# Mutating a minibinder against a HAD-IA family hydrolase

The target is a HAD-IA family hydrolase from Saccharopolyspora.

Target sequence: MALRGLLLDWGGVLDDPGDPPGNGAEDAGFPGAAQPGAGPLIEVARRVRGFGVRTGLVSNSVPWDGPNAFDAFDALVFSGDPAVGAGKPDPAVYLIAARRIGVEPDRCAFVDDQRDNVLGAVRAGMVGVHHREVTATAAEIAVLFELDMRDDLR

Starting binder sequence: MDDDDLLDDSDLNRTRPFRSALGIIPYRIPRTDDPGIYEVQFFYRGRWLSTLYNRASLREFRRQYRR

A model of the two together, with the target as the first chain:
């Protein structure tokens, strides 16, 4: 079955700068770290969207403004948004996210650095990717969506 | 649930072809202790990658790519 939706966490996933030795300038540990210092998986999201894949952000946070990074997404889902009213790993949040990107859950892949959040998505019918390392996650997305994306997108 | 939708011991940990738009990608399904959660491991660009499925999505993956 061809996947048509990609949903990702921000913290620890989209803001992961990758693994350049020597602590590049991509440290996202500051307060308000959900700012434009996004990591290379943002470009992966933009790339798969360019192939017609629907994309979404799913964050256990209050809503926040992230102007340029958010143009990679067809939908934004924040647990602190009263219109959402649910957070990972509650099955409701995954169903809301799938609906907002217009893709059935069983055609979605979900990426998060917390295993319990990934399992919640899998139990909701999605394919799960437990993010640990940027190059591996990018390769998993390429395989799952069958898209020729170079490992060096960043 | 049909028996073709379930893994038996002869299916586990056997490397099989995933015939994709990226070419033939070897995959395997190791045994797991998590009820209802299945891991599919793909060998791609020199590493084993791990993706998680439930029973229904694994069945659909296997039906789509089974020879």

All structures and effects described here are predicted by computation, and none has been checked in the laboratory.

## 1. T15I and S57N

With T15I and S57N, the modelled interface improves. Binder S57, in the second helix, has no lasting contact, whereas the longer asparagine hydrogen-bonds to the backbone of target G125. Loop position 15 stays unengaged with either residue. The new bond is the likelier cause, although the mutations are not tested separately. Both carry forward into the current lead.

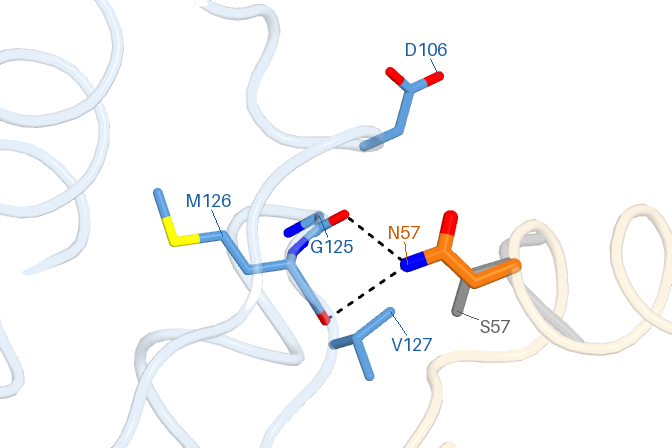
S57N near target D106, G125, M126 and V127, with the old side chain gray, the new one orange and the target residues blue. In every panel, a dashed line is a polar contact in that particular model; some don't hold up in repeat predictions, and the text doesn't count them.

## 2. L49I and T51N

The mutant carrying L49I and T51N underperforms the current lead in silico. Both positions lie in the binder's fourth strand. Isoleucine at 49 keeps target A139 and E140 but trades A136 for V143. Asparagine at 51 still meets target L144, yet lacks the threonine's hydrogen bonding to E140. Either change could be responsible.

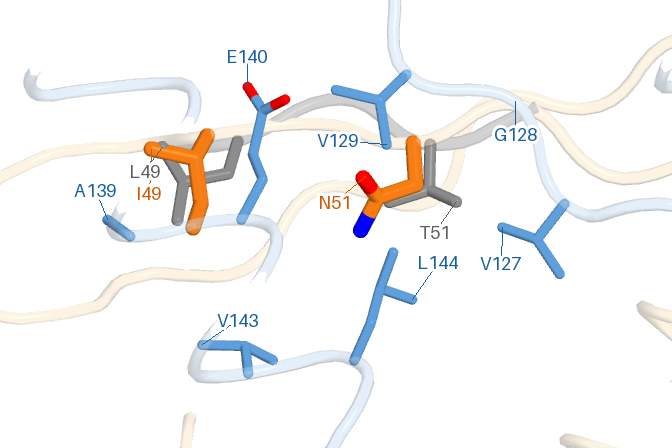
L49I and T51N with target residues including A139, E140, V143 and L144.

## 3. N54Q and Y65R

Together, N54Q and Y65R are predicted to diminish binding. Binder loop residue N54 rests against target V122 and hydrogen-bonds to its backbone, while glutamine, one carbon longer, only grazes the area. In the second helix, arginine gives up the hydrogen bond from Y65 to target E146. Hydrogen bonding to target E140 also shifts from binder T51 to the S50 backbone.

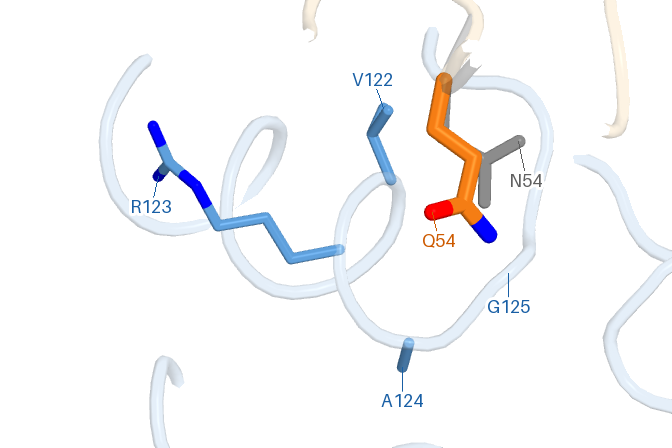
N54Q beside target V122, R123, A124 and G125.

## 4. L22K and I37E

The modelled interface deteriorates sharply with L22K and I37E, which put charges on hydrophobic binder loop positions. L22 lies across target E146, L147 and D148, but lysine retains only L147. Glutamate at 37 keeps target L119 and forms a salt bridge with R123, while losing V122. The bridge from binder D34 to target R115 disappears too. The new ion pair seems poor compensation for these losses.

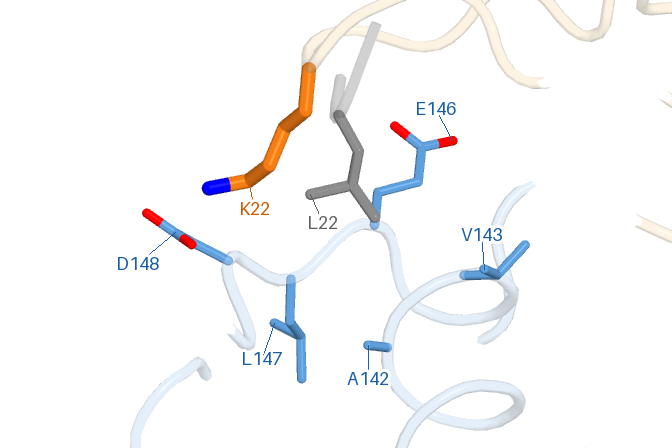
L22K near target A142, V143, E146, L147 and D148.

## 5. S50Q and F61S

The combination of S50Q and F61S is predicted to be damaging. In the binder's fourth strand, glutamine replaces a faint contact with target E140 by a hydrogen bond to R132. In the second helix, serine loses the light touch of F61 on target M1. These contacts do not explain the result, though removing a large aromatic side chain might unsettle the binder's own fold.

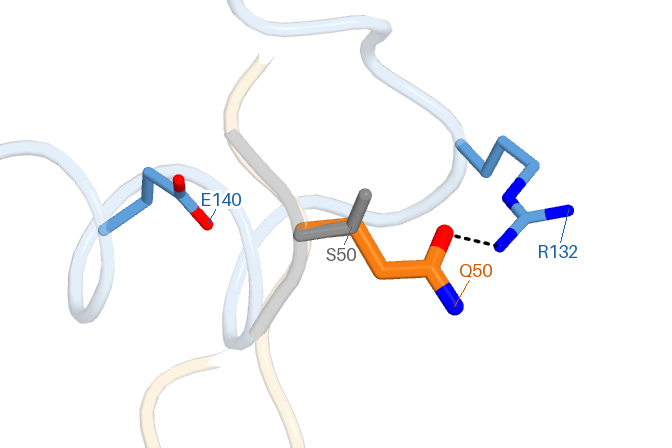
S50Q with target R132 and E140.

## 6. L52V and Y65R

L52V with Y65R is predicted to be tolerated, with no clear gain, so the current lead stays. Valine, well suited to strands, preserves the backbone pairing of binder position 52 with target G128 and adds contact with V122. Arginine at 65 again forfeits the bond to target E146. That loss is affordable here, which points toward N54Q as the problem in mutant 3.

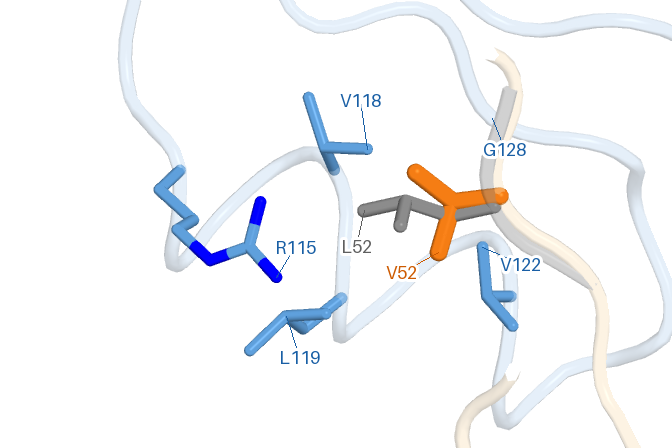
L52V among target V118, L119, V122 and G128.

## 7. L22I and Q64M

L22I and Q64M leave the modelled interface about as good as before, and neither is kept. Isoleucine covers the same target residues as leucine, E146, L147 and D148, so a similar aliphatic group appears sufficient. Methionine in the binder's second helix stays against target M1 without the glutamine's hydrogen bond to its backbone, suggesting that this bond is dispensable.

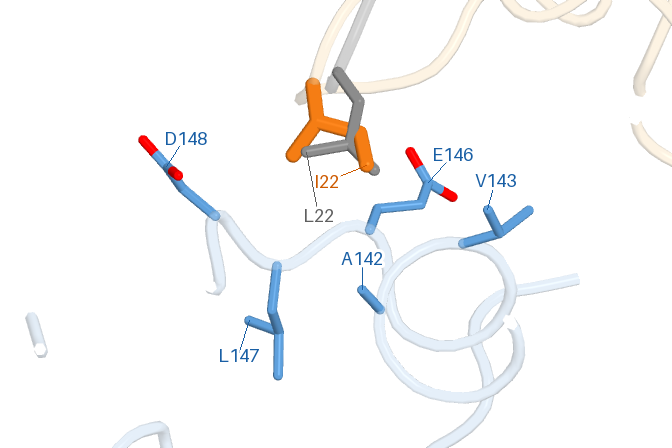
L22I beside target E146, L147 and D148.

## 8. S20Y and N57F

Introducing S20Y and N57F is predicted to diminish binding greatly. Tyrosine in the binder loop hydrogen-bonds to the backbone of target A142, V143 and L147. Phenylalanine exchanges the bond to target G125 for contact with L3, D106 and V127. Meanwhile, binder F18 leaves target V143 and E146, and binder A21 loses its backbone bond to E146. The bulky rings may gain their contacts by displacing better ones.

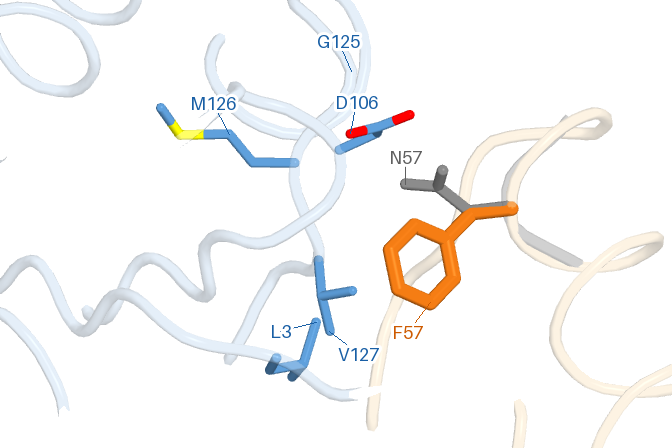
N57F with target L3, D106, G125 and V127.

## 9. L52N and N54Q

With L52N and N54Q, the design underperforms in silico. Binder position 52 still pairs with target G128, but now places a polar amide near a hydrophobic surface. Glutamine at 54 manages the hydrogen bond to the target V122 backbone this time, yet again lacks the asparagine's close fit against that residue. The fit may matter as well as the bond.

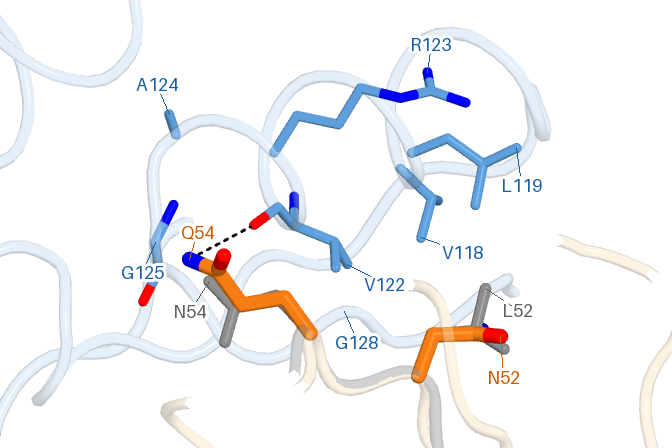
L52N and N54Q near target V118, L119, V122 and G128.

## 10. R45D and N54F

R45D and N54F are predicted to be severely damaging. Binder loop position 45 makes no persistent contact with either charge. Phenylalanine at 54 cannot hydrogen-bond through its side chain and only skims target V122. Binder L52 also loses its close contact with target G128, and Q64 its bond to M1, although Y44 gains target R150. Every replacement of N54 accompanies a decline, which suggests that the short amide suits this site.

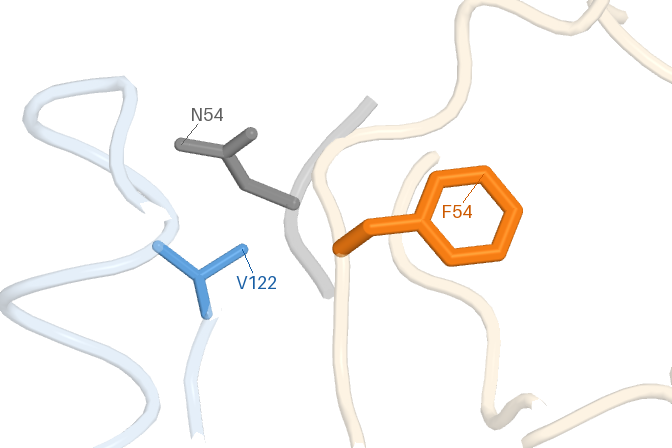
N54F beside target V122, with the old binder superimposed on the new pose.

## 11. I37W and Y53D

On adding I37W and Y53D, the modelled interface deteriorates. Tryptophan keeps target L119 but loses V122, and the salt bridge from binder D34 to target R115 breaks, as it does with I37E. In the fourth strand, Y53 lies against target M1 and V127, whereas aspartate scarcely reaches the surface. A short, charged side chain is probably a poor cover for V127.

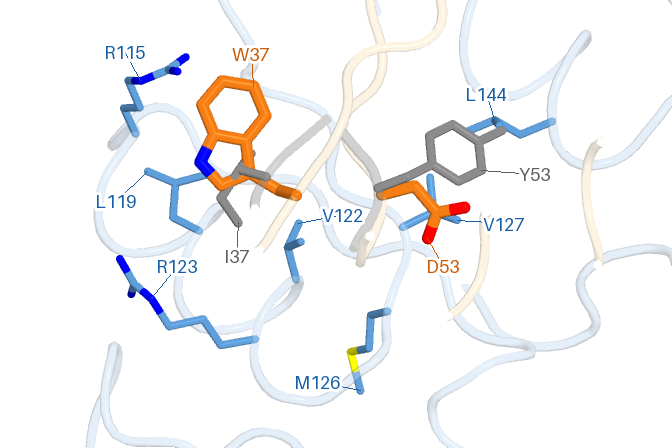
I37W and Y53D with target residues including R115, L119, V122 and V127.

## 12. S20V and L22R

The S20V and L22R mutant underperforms by a wide margin in silico. Valine loses the serine's contact with target E146, and arginine merely brushes D148 instead of covering E146 through D148. Binder F18 and A21 also let go of E146. Although this target segment is acidic, neither lysine nor arginine at 22 forms a salt bridge, so nonpolar contact appears more useful here than opposite charge.

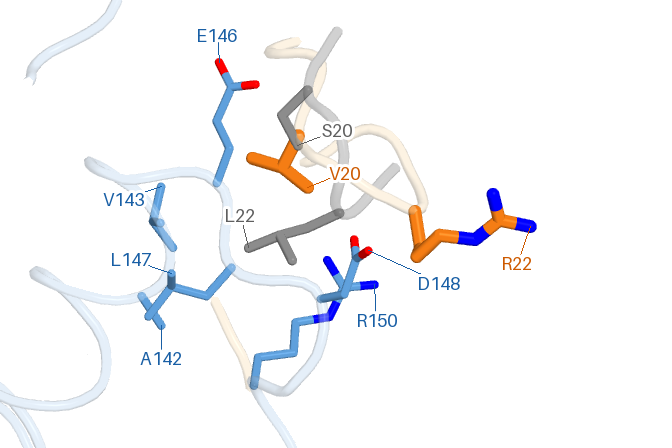
S20V and L22R near target E146, L147 and D148.

## 13. T51S and Y53M

T51S and Y53M are predicted to be neutral, and the current lead is retained. Serine preserves hydrogen bonding to target E140 but loses L144, which binder F42 now touches. Methionine gives up target M1 and stays against V127. Position 53 therefore seems able to do without an aromatic ring if its side chain is long enough.

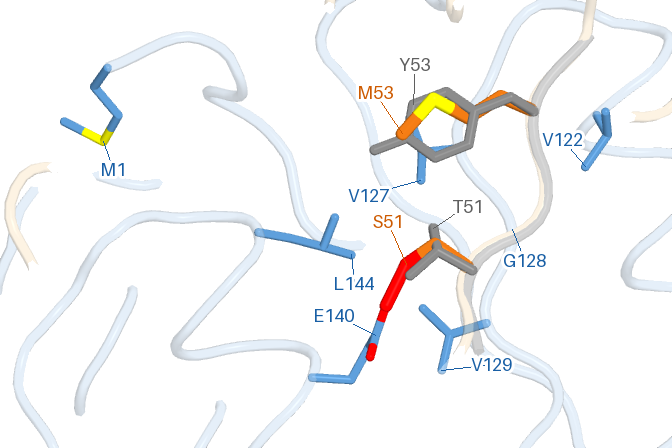
T51S and Y53M with target M1, V127, E140 and L144.

## 14. I25F and Q64F

Predicted binding diminishes with I25F and Q64F. In the binder's second strand, I25 contacts target V143, but the larger phenylalanine does not. Binder F18 and T51 also lose their holds on target E146 and E140, respectively. Phenylalanine at 64 keeps target M1 without a hydrogen bond, much like the tolerated methionine, making I25F the likelier cause.

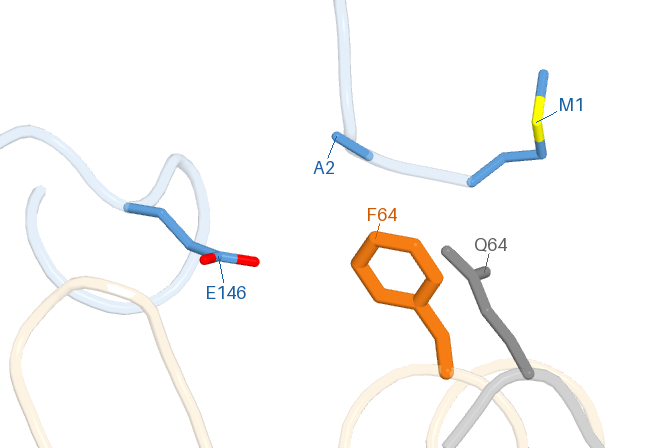
Q64F near target M1, A2 and E146.

## 15. D8S and Y53R

D8S and Y53R are predicted to boost binding, and both join the current lead. Binder loop position 8 remains unengaged. Arginine at 53 leaves target M1 but keeps V127, presumably using its aliphatic stem. Hydrogen bonding to target E140 passes from binder T51 to the S50 backbone, and binder Y44 loses target A139.

These contacts do not account for the gain. Both mutations make the binder more positive, which might suit the acidic target, but neither is tested alone.

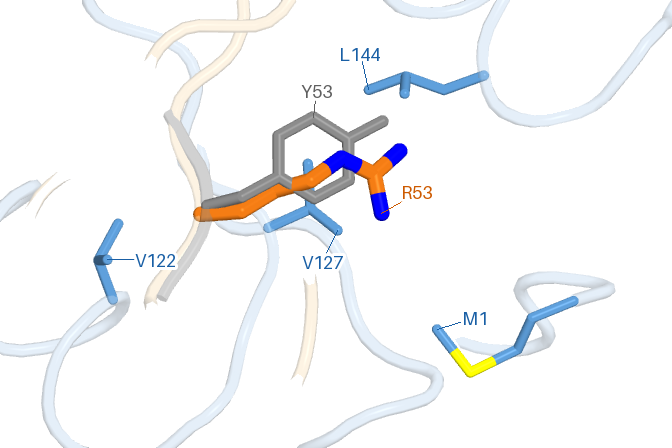
Y53R with target M1, V122, V127 and L144.

## 16. Y44H and T51V

Y44H and T51V perform on a par with the new current lead in silico and are not adopted. Histidine in the binder's third strand maintains contact with target V143. Valine, shaped like threonine, keeps target L144 and adds V127 and E140. T51 no longer hydrogen-bonds to E140 in the current lead, so removing its hydroxyl probably costs little.

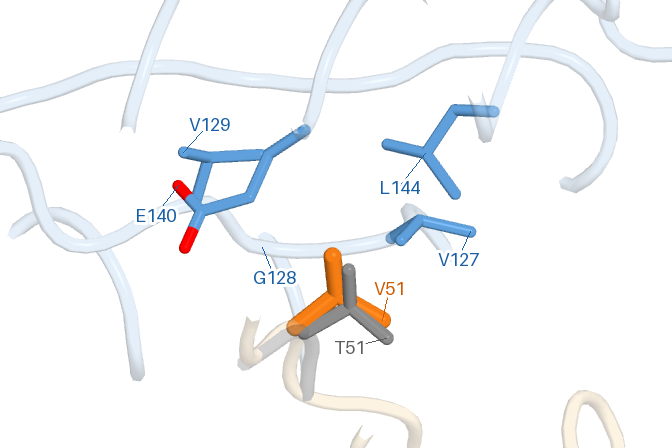
T51V among target V127, E140 and L144.

## 17. S20L and A21H

The modelled interface deteriorates when S20L is combined with A21H. Leucine still touches target E146, but histidine hardly does, and the backbone hydrogen bond from position 21 is gone. Binder F18 loses target V143 and E146, and L22 loses L147. That backbone bond vanishes in every mutant replacing S20, suggesting that this loop needs small residues to sit properly.

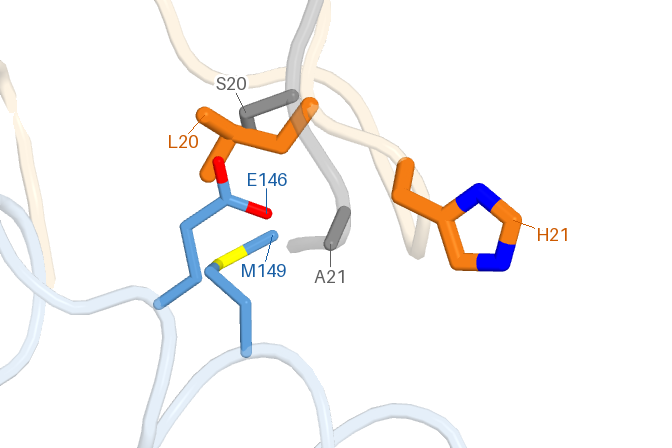
S20L and A21H beside target E146 and M149.

## 18. L22F and F42D

The pair L22F and F42D is predicted to be damaging. Phenylalanine at 22 keeps the leucine's contacts and adds target A142, but binder F18, S20 and A21 all lose E146. In the third strand, aspartate removes the contact of F42 with target V143 and brings a negative charge close to E140. Both a displaced loop and charge repulsion are plausible causes.

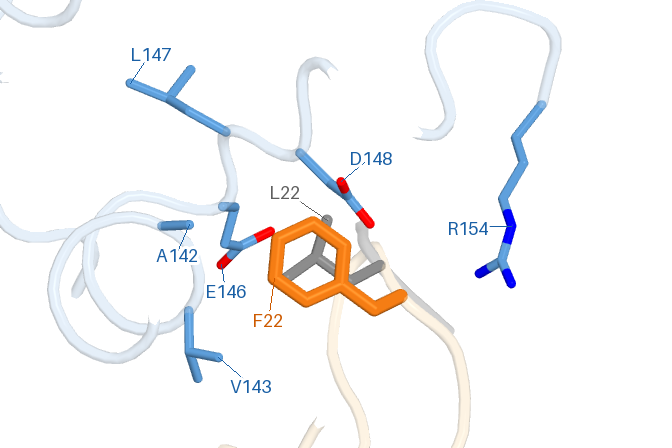
L22F with target A142, V143, E146, L147 and D148.

## 19. F42R and Y44K

With F42R and Y44K, predicted binding diminishes steeply. Both third-strand side chains still reach target V143, and arginine adds a salt bridge to E140. However, binder F18 and I25 lose V143, and F18 loses E146. The aromatic rings probably organize a hydrophobic cluster that flexible, charged side chains cannot maintain.

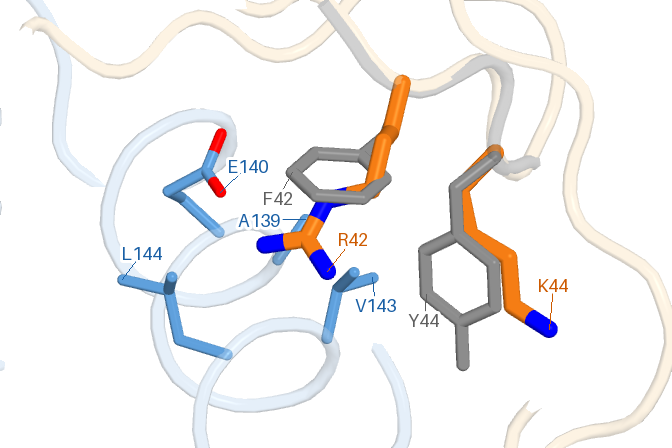
F42R and Y44K near target A139, E140, V143 and L144.

## The best design and what the target wants

The best design is mutant 15, which carries D8S, T15I, Y53R and S57N and outperforms the starting binder in silico.

Final binder sequence: MDDDDLLSDSDLNRIRPFRSALGIIPYRIPRTDDPGIYEVQFFYRGRWLSTLRNRANLREFRRQYRR

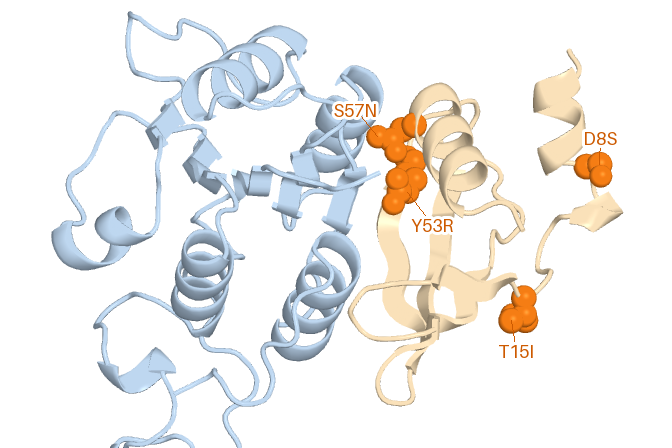
The whole final complex, with the target pale blue, the binder pale orange and the side chains that differ from the start as orange spheres.

The predictions favor a hydrophobic cluster around target V143, supplied by binder F18, L22, I25, F42 and Y44. Leucine or isoleucine suits position 22, and histidine is tolerated at 44. Small residues at binder 20 and 21 appear to preserve the backbone bond to target E146.

Along the binder's fourth strand, the preferred pattern is leucine at 49 against target A136, A139 and E140, a compact residue at 51, leucine or valine at 52 pairing with G128, and a long side chain at 53 over V127. Asparagines at binder 54 and 57 suit the target backbone at V122 and G125. Binder I37 covers target L119 and V122, while D34 and R47 form salt bridges with target R115 and E133.

Since the mutations come in pairs, these preferences are inferences. The predictions argue against charges at binder positions 22, 37 and 42, bulk at 20, 21, 25 and 54, and new hydrogen bonds or salt bridges that come at the expense of the hydrophobic fit.